Client: An asparagine in a loop of my target sits right against my nanobody. The target is a ricin B lectin domain-containing protein from Rhizophagus.

Target sequence: MYKYFLTLHCLKTTLQNKIKMKFNLFLLLLATLLAVGSSQQQKTYTIRDPKSKLYWAADKTNHIGLQVAGAKWILTTAPGGFTISPSNNPDLYVTYKGNGNLLTLEGNIFQLNQEWIFVPSKASEHAIQLVQHSNQFANIGNNGFIIAGTNQLGWIFEEK

Starting nanobody: EVQLQESGGGLVQAGGSLRLSCAASGSISRYSILGWYRQAPGKQREVVAVIRSNGDTEYVDSVKGRFTISRDNAKNTVYLQMNSLKPEDTAVYYCNVLLGRYGSESEWGKGTLVTVSS

Backbone model:
């Protein structure tokens, strides 16, 4: 089970952690500030494909697709990375269901298949890497649904 | 790699109509998402309408009910029918394709100018 703070996690792995530390330390700092201030608005993000300029949004079947109208997502610290929840249904988490399969929104928490690392790539883009399997990333599938895949696709996070 | 060519832009009075076409150099049936985008002067390019491989469409709120995206896979062409045009629709319009499978292949057209006079 994973009950480490991010700082302890950084001490255990070196080069790969340097890349993920920059963005994840920023998110960790942000999450602790929100926890201290009960009157502060919780920060939310859009997640955008830089090429199509379309956004992650949940559909009625709890799958995630690229849509014109972007949804807002909450990023919450977890021992191995972050959970990703839609702001309008924060008890659901982006969940890995196997290579090539749709990512789903499920209510099970504290599962390794719901923990993600944001790996910097070019410019302001980040790959969304599964903690459970380091070769698995958020990818784009048929009809613009978000699937698990092995390509390190970059995503743009924008605070809204 | 597919090449895209937009056409059908021009000057039109408010309330008028235009039909934009986007001709592709190859098959469009394999792309997950086909779309029309626009860029007004001094603004970022924004999505206008998309059509998915399963035929589903989506529009930005400002054009819903006035614009219709469609595709003709046999002609490798995407269309944007624009009705009830407003001056705020003035922009360069671009088409785009997204492959979607395990890597993105996003090809932009060169754009076609639409000017709507009041």

Consultant: That is the target's Asn143, numbering each chain sequentially rather than by an antibody scheme. All structures and outcomes here come from prediction, not measurement. Each variant makes swaps in the nanobody and is compared with the template, the best design so far.

Client: Does V50M/L98R improve binding?

Consultant: No, predicted binding is far worse. Val50 in CDR2 rests on target Leu54 and Val68, and Leu98 in CDR3 on target Ile140. With longer side chains at both, no reliable pose emerges, so neither can be singled out.

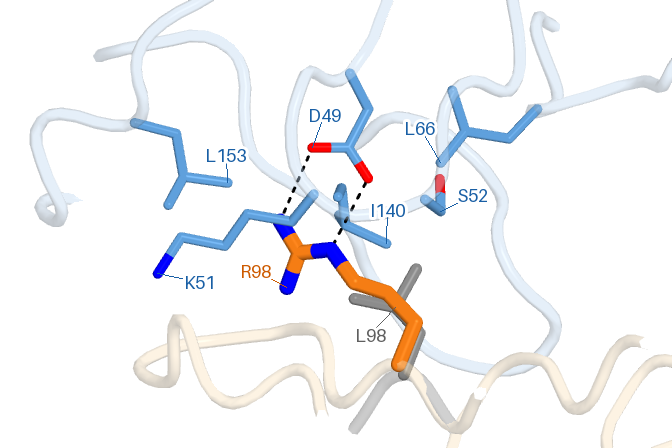
L98R near target Lys51 and Ile140, with the old side chain gray, the new orange and target residues blue. Here and below, any dashes link polar atoms that lie close in one sampled model; the discussion ignores those that don't recur across predictions.

Client: What's the likely effect of N54L/E58V?

Consultant: Likely a large loss, with no dependable pose. In CDR2, Asn54 has no steady contact, but Glu58 hydrogen-bonds to the backbone of target Val68 and Ala69. Valine's side chain cannot, which may matter.

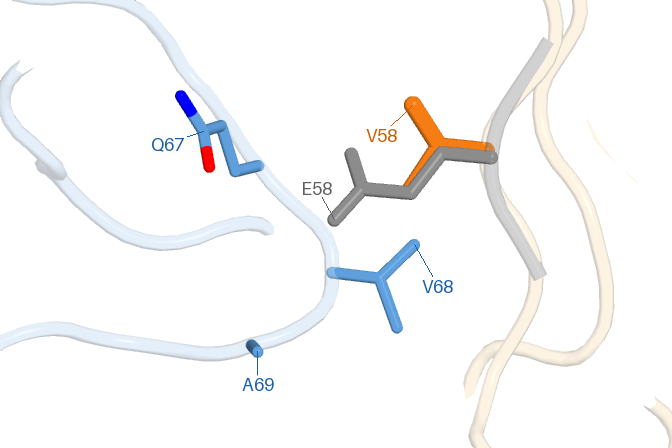
E58V, laid onto the earlier pose, by target Gln67, Val68 and Ala69.

Client: Does E58N/S104G bind more tightly or more loosely?

Consultant: More loosely, in the prediction. Asparagine removes Glu58's charge, and glycine removes the CDR3 serine touching target Lys51. The pose is too uncertain to say which hurts.

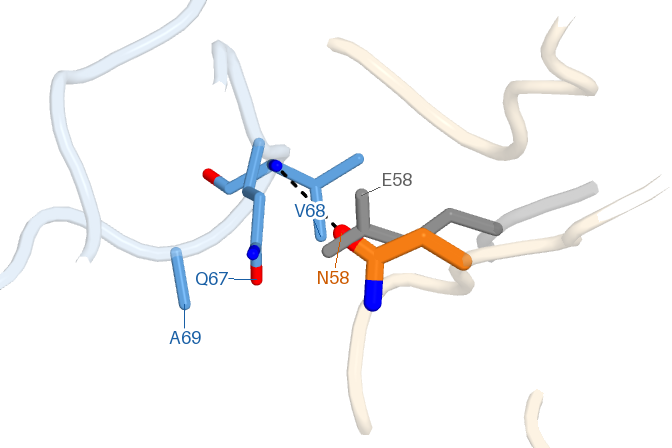
E58N beside target Gln67, Val68 and Ala69.

Client: Does S53N/D56S improve binding?

Consultant: Yes, it is predicted to, and it becomes the template. In CDR2, Ser53 hydrogen-bonds to target Asn143; Asn53 does so through its backbone, while binder Arg52 loses its bond to that residue. Position 56 has no steady contact either way, so the contacts don't explain the gain.

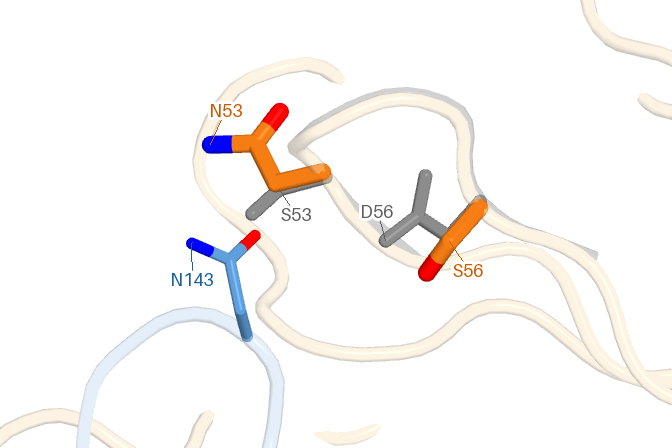
S53N/D56S with target Asn143.

Client: What should I expect from E58D/S104D?

Consultant: Likely a gain, and both swaps carry forward. The shorter Asp58 keeps the bond to target Val68's backbone, though it drops Gln67 and Ala69. Asp104 replaces a backbone hydrogen bond to target Lys51 with a salt bridge. That charge pairing plausibly helps, though neither swap is isolated.

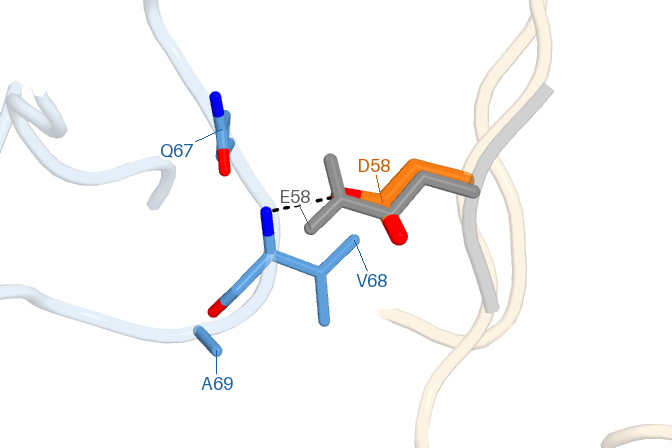
E58D beside target Gln67, Val68 and Ala69.

Client: Is S32A/D104G tighter or looser?

Consultant: Much looser, as modelled. Ser32 in CDR1 hydrogen-bonds to the backbone of target Gly141, whereas alanine, lacking a hydroxyl, only grazes that stretch. Gly104 gives up the salt bridge. Either loss could be responsible.

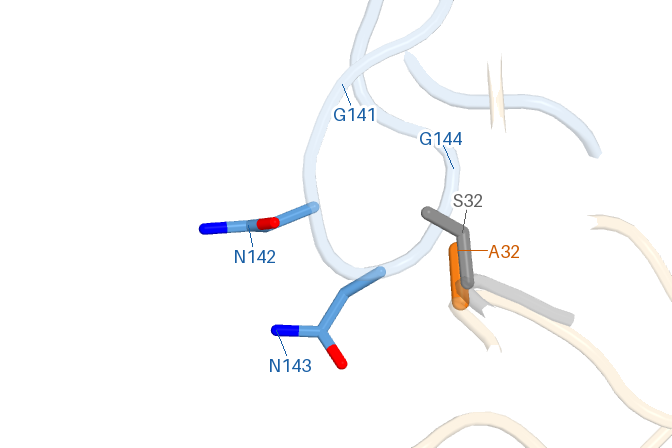
S32A against target Gly141 through Gly144.

Client: Does G100S/R101G help?

Consultant: Yes, predicted binding improves, making this the template. In CDR3, Gly100 only brushes target Ile140, while Ser100 settles against Gly141. Gly101 loses Arg101's backbone bond to Ile140, but binder Ser32 gains bonds to the backbone of target Asn143 and Gly144. The pair may seat the binder more snugly.

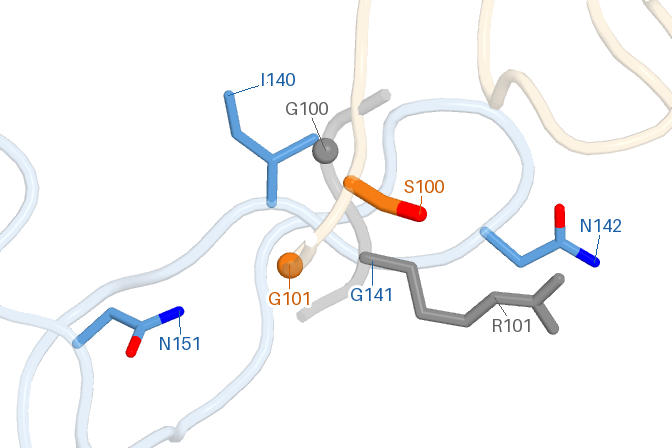
G100S/R101G near target Ile140, Gly141 and Asn151.

Client: What's the likely effect of D58G/L98F?

Consultant: Likely a large loss, without a trustworthy pose. Glycine removes the acid that bonds to target Val68, and a bulky ring replaces Leu98, which now lies against target Ser52. Either could unseat the binder.

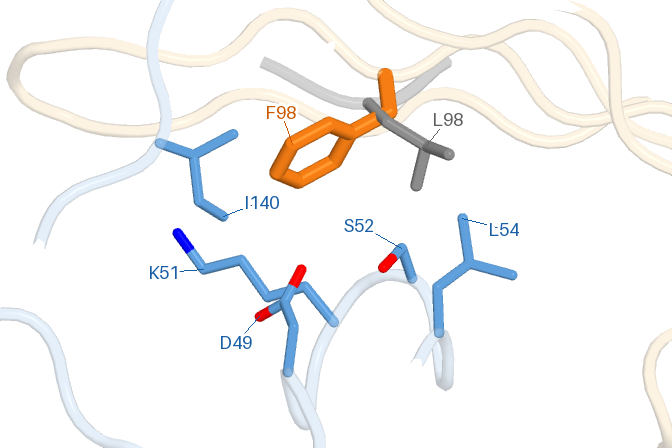
L98F among target Lys51, Ser52, Leu54 and Ile140.

Client: Would S32D/S100G hold more tightly or more loosely?

Consultant: Far more loosely, by prediction. Asp32 keeps the bond to target Asn143's backbone but loses those to Gly141 and Gly144, perhaps because it cannot donate hydrogen bonds as a hydroxyl can. Gly100 also loses contact with target Gly141.

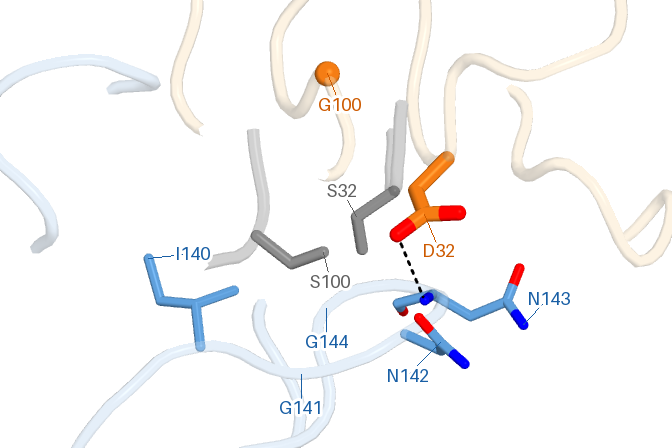
S32D/S100G along target Ile140 through Gly144.

Client: Does N53S/N54G improve binding?

Consultant: No, it is computed to be roughly neutral, so the template stays. Both asparagines now bond to target Asn143 through their backbones. Gly54 still does, and Ser53 bonds to Asn143's backbone, which may make the original side chains dispensable.

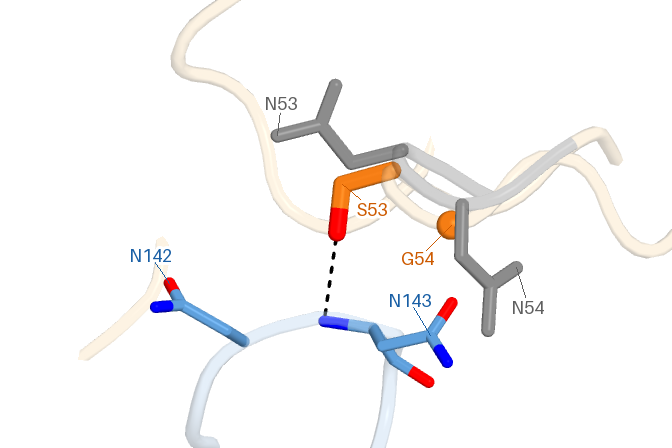
N53S/N54G beside target Asn142 and Asn143.

Client: What would I33L/L99N do?

Consultant: Likely no real change. In CDR1, Leu33 covers target Leu54, Leu66 and Gly144 just as Ile33 does, a similar hydrophobe for a greasy patch. Leu99 in CDR3 hardly reaches target Ile140, so little seems lost when Asn99 makes no steady contact.

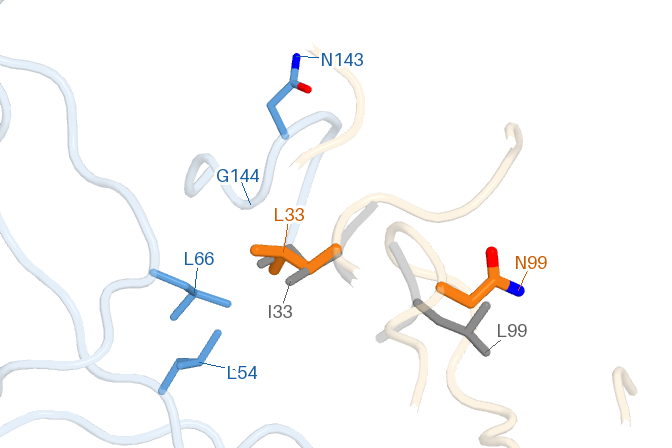
I33L/L99N with target Leu54, Leu66 and Gly144.

Client: Is Y59L/L98R tighter or looser?

Consultant: Neither; predicted binding is about level. Position 59 in CDR2 only skims target Val68 with either residue. Arg98 keeps Leu98's contact with target Ser52 and adds a salt bridge to target Asp49, but it nears the positive Lys51, and binder Ser32 loses some bonds. These effects may cancel. That casts suspicion on V50M in the first variant, though the template differed.

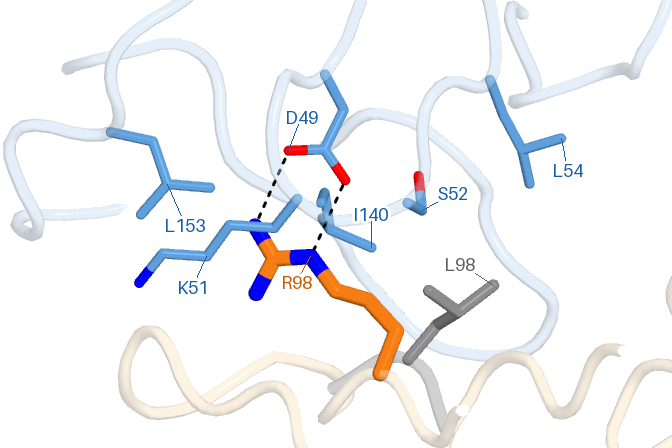
L98R near target Asp49, Lys51 and Ser52.

Client: Does N54G/S100G improve binding?

Consultant: No, the prediction is much worse. Gly54 loses its hold on target Asn143, and Gly100 only grazes target Gly141 and Asn142. Since N54G is tolerated alongside N53S, losing Ser100 is the likelier cause.

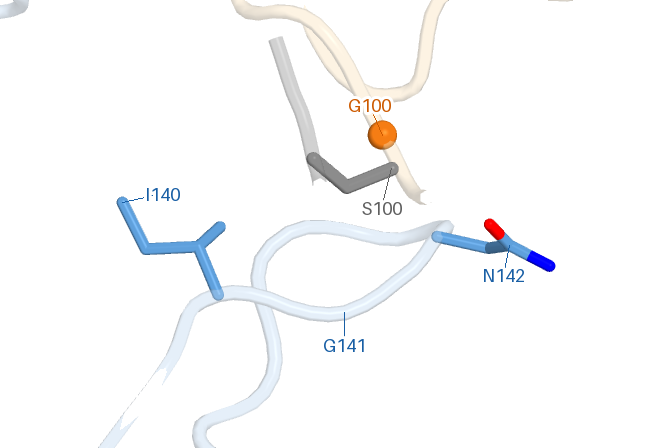
S100G beside target Ile140, Gly141 and Asn142.

Client: What's the likely effect of N54S/G101A?

Consultant: Likely a large loss. Ser54 keeps the backbone bond to target Asn143 but not the packing. Ala101 loses glycine's faint contacts with target Ile140 and Asn151, and binder Ser32 lets go of target Gly144. These small changes don't readily explain the drop; CDR3 may change shape.

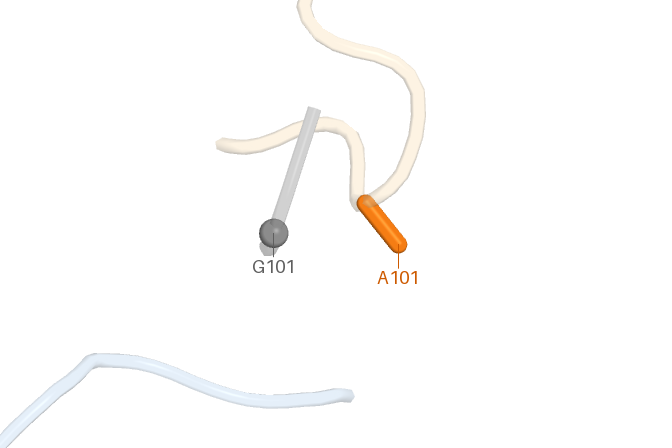
G101A, with the old binder laid onto the new pose and no target residue close enough to draw.

Client: Does V50L/L99F bind more tightly or more loosely?

Consultant: Much more loosely, in the model. Leu50 adds target Val68 to its Leu54 contact, and Phe99 reaches target Leu66, Ile140 and Gly144. But binder Ile33 loses Leu54, and Ser32 loses its bonds to target Gly141 and Gly144. The extra bulk seems to displace CDR1.

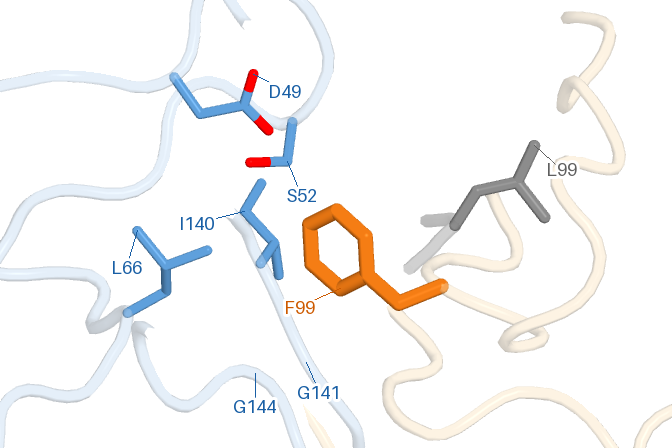
L99F near target Leu66, Ile140 and Gly144.

Client: Does D58A/G103Q help?

Consultant: No, expected binding falls sharply. Ala58 still touches target Val68 but loses the hydrogen bond. In CDR3, Gly103 grazes target Lys51, whereas Gln103 skims Asn151 through Leu153. Every variant without an acid at 58 does worse, which implicates that swap, though each has a second one.

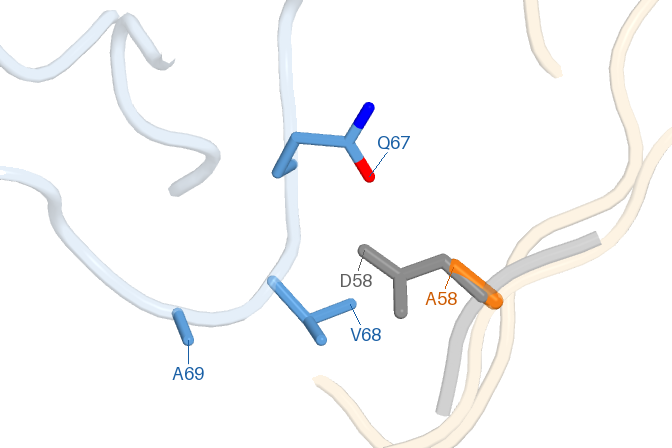
D58A beside target Gln67, Val68 and Ala69.

Client: What should I expect from R52K/Y59A?

Consultant: Likely no real change. In CDR2, Lys52 reproduces Arg52's bond to target Leu66's backbone and its packing on Asn143, so either long, basic side chain seems adequate. Ala59, like the tyrosine, scarcely meets target Val68.

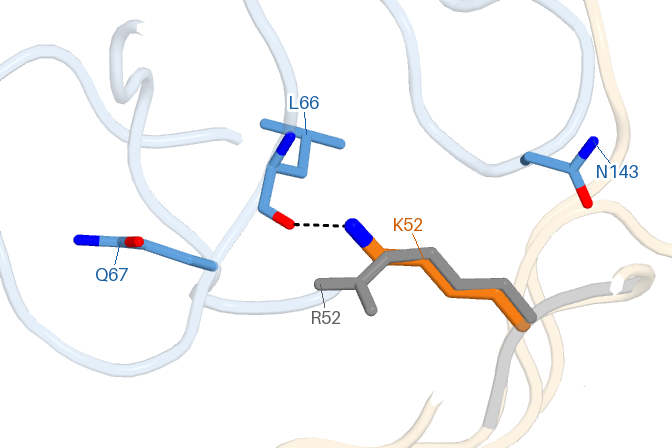
R52K with target Leu66, Gln67 and Asn143.

Client: Is I33A/N53S tighter or looser?

Consultant: Far looser, as predicted, with no credible pose. Asn53 bonds to target Asn143, but serine is tolerated there in another pairing. That points to Ala33, probably too small to replace isoleucine over target Leu54, Leu66 and Gly144.

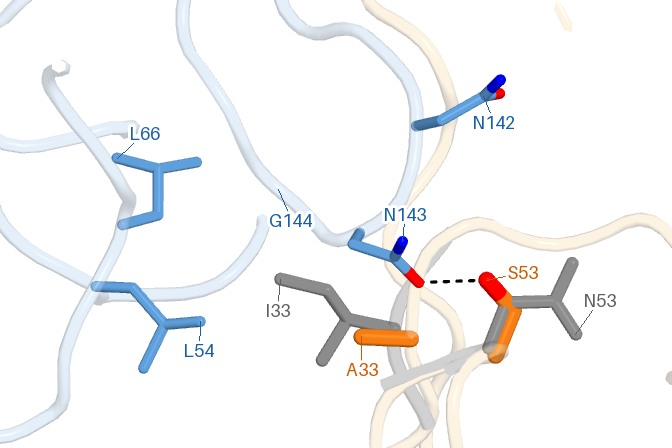
I33A/N53S near target Leu54, Leu66 and Asn143.

Client: Which design comes out best?

Consultant: The one carrying S53N/D56S/E58D/G100S/R101G/S104D. It has a confidently modelled interface and is predicted to bind far better than the start.

Final nanobody: EVQLQESGGGLVQAGGSLRLSCAASGSISRYSILGWYRQAPGKQREVVAVIRNNGSTDYVDSVKGRFTISRDNAKNTVYLQMNSLKPEDTAVYYCNVLLSGYGDESEWGKGTLVTVSS

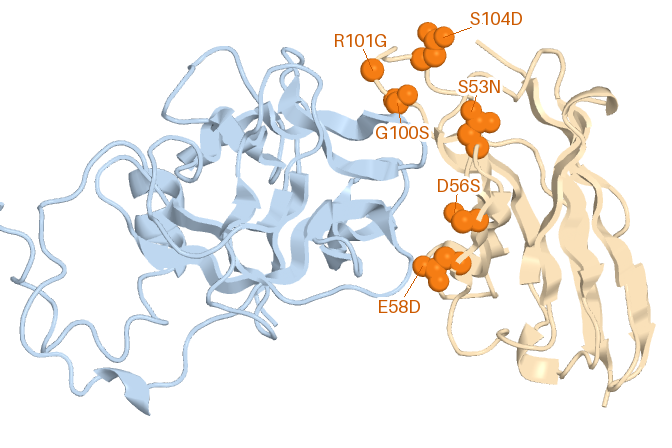
The final complex, target pale blue and binder pale orange, with changed side chains as orange spheres.

Client: So what does this target want from a binder?

Consultant: The predictions favor hydrogen bonds to its backbone around a small hydrophobic patch, though paired swaps make individual credit an inference. On the binder, that means serine at 32 for target Gly141, Asn143 and Gly144, arginine or lysine at 52 for Leu66, and an acid at 58 for Val68. Positions 53 and 54 hold target Asn143 largely through their backbones.

Isoleucine or leucine at 33 and valine at 50 cover the patch around target Leu54, with framework Tyr37 and Val47 alongside. In CDR3, they favor Ser100 with Gly101, and Asp104 near target Lys51, although the final model shows binder Glu105 making the steady contact there. Position 59 is forgiving.

The predictions argue against losing the hydroxyl at 32 or the acid at 58, shrinking 33, putting glycine at 100 or 104, and adding bulk at 50 or aromatic rings at 98 and 99.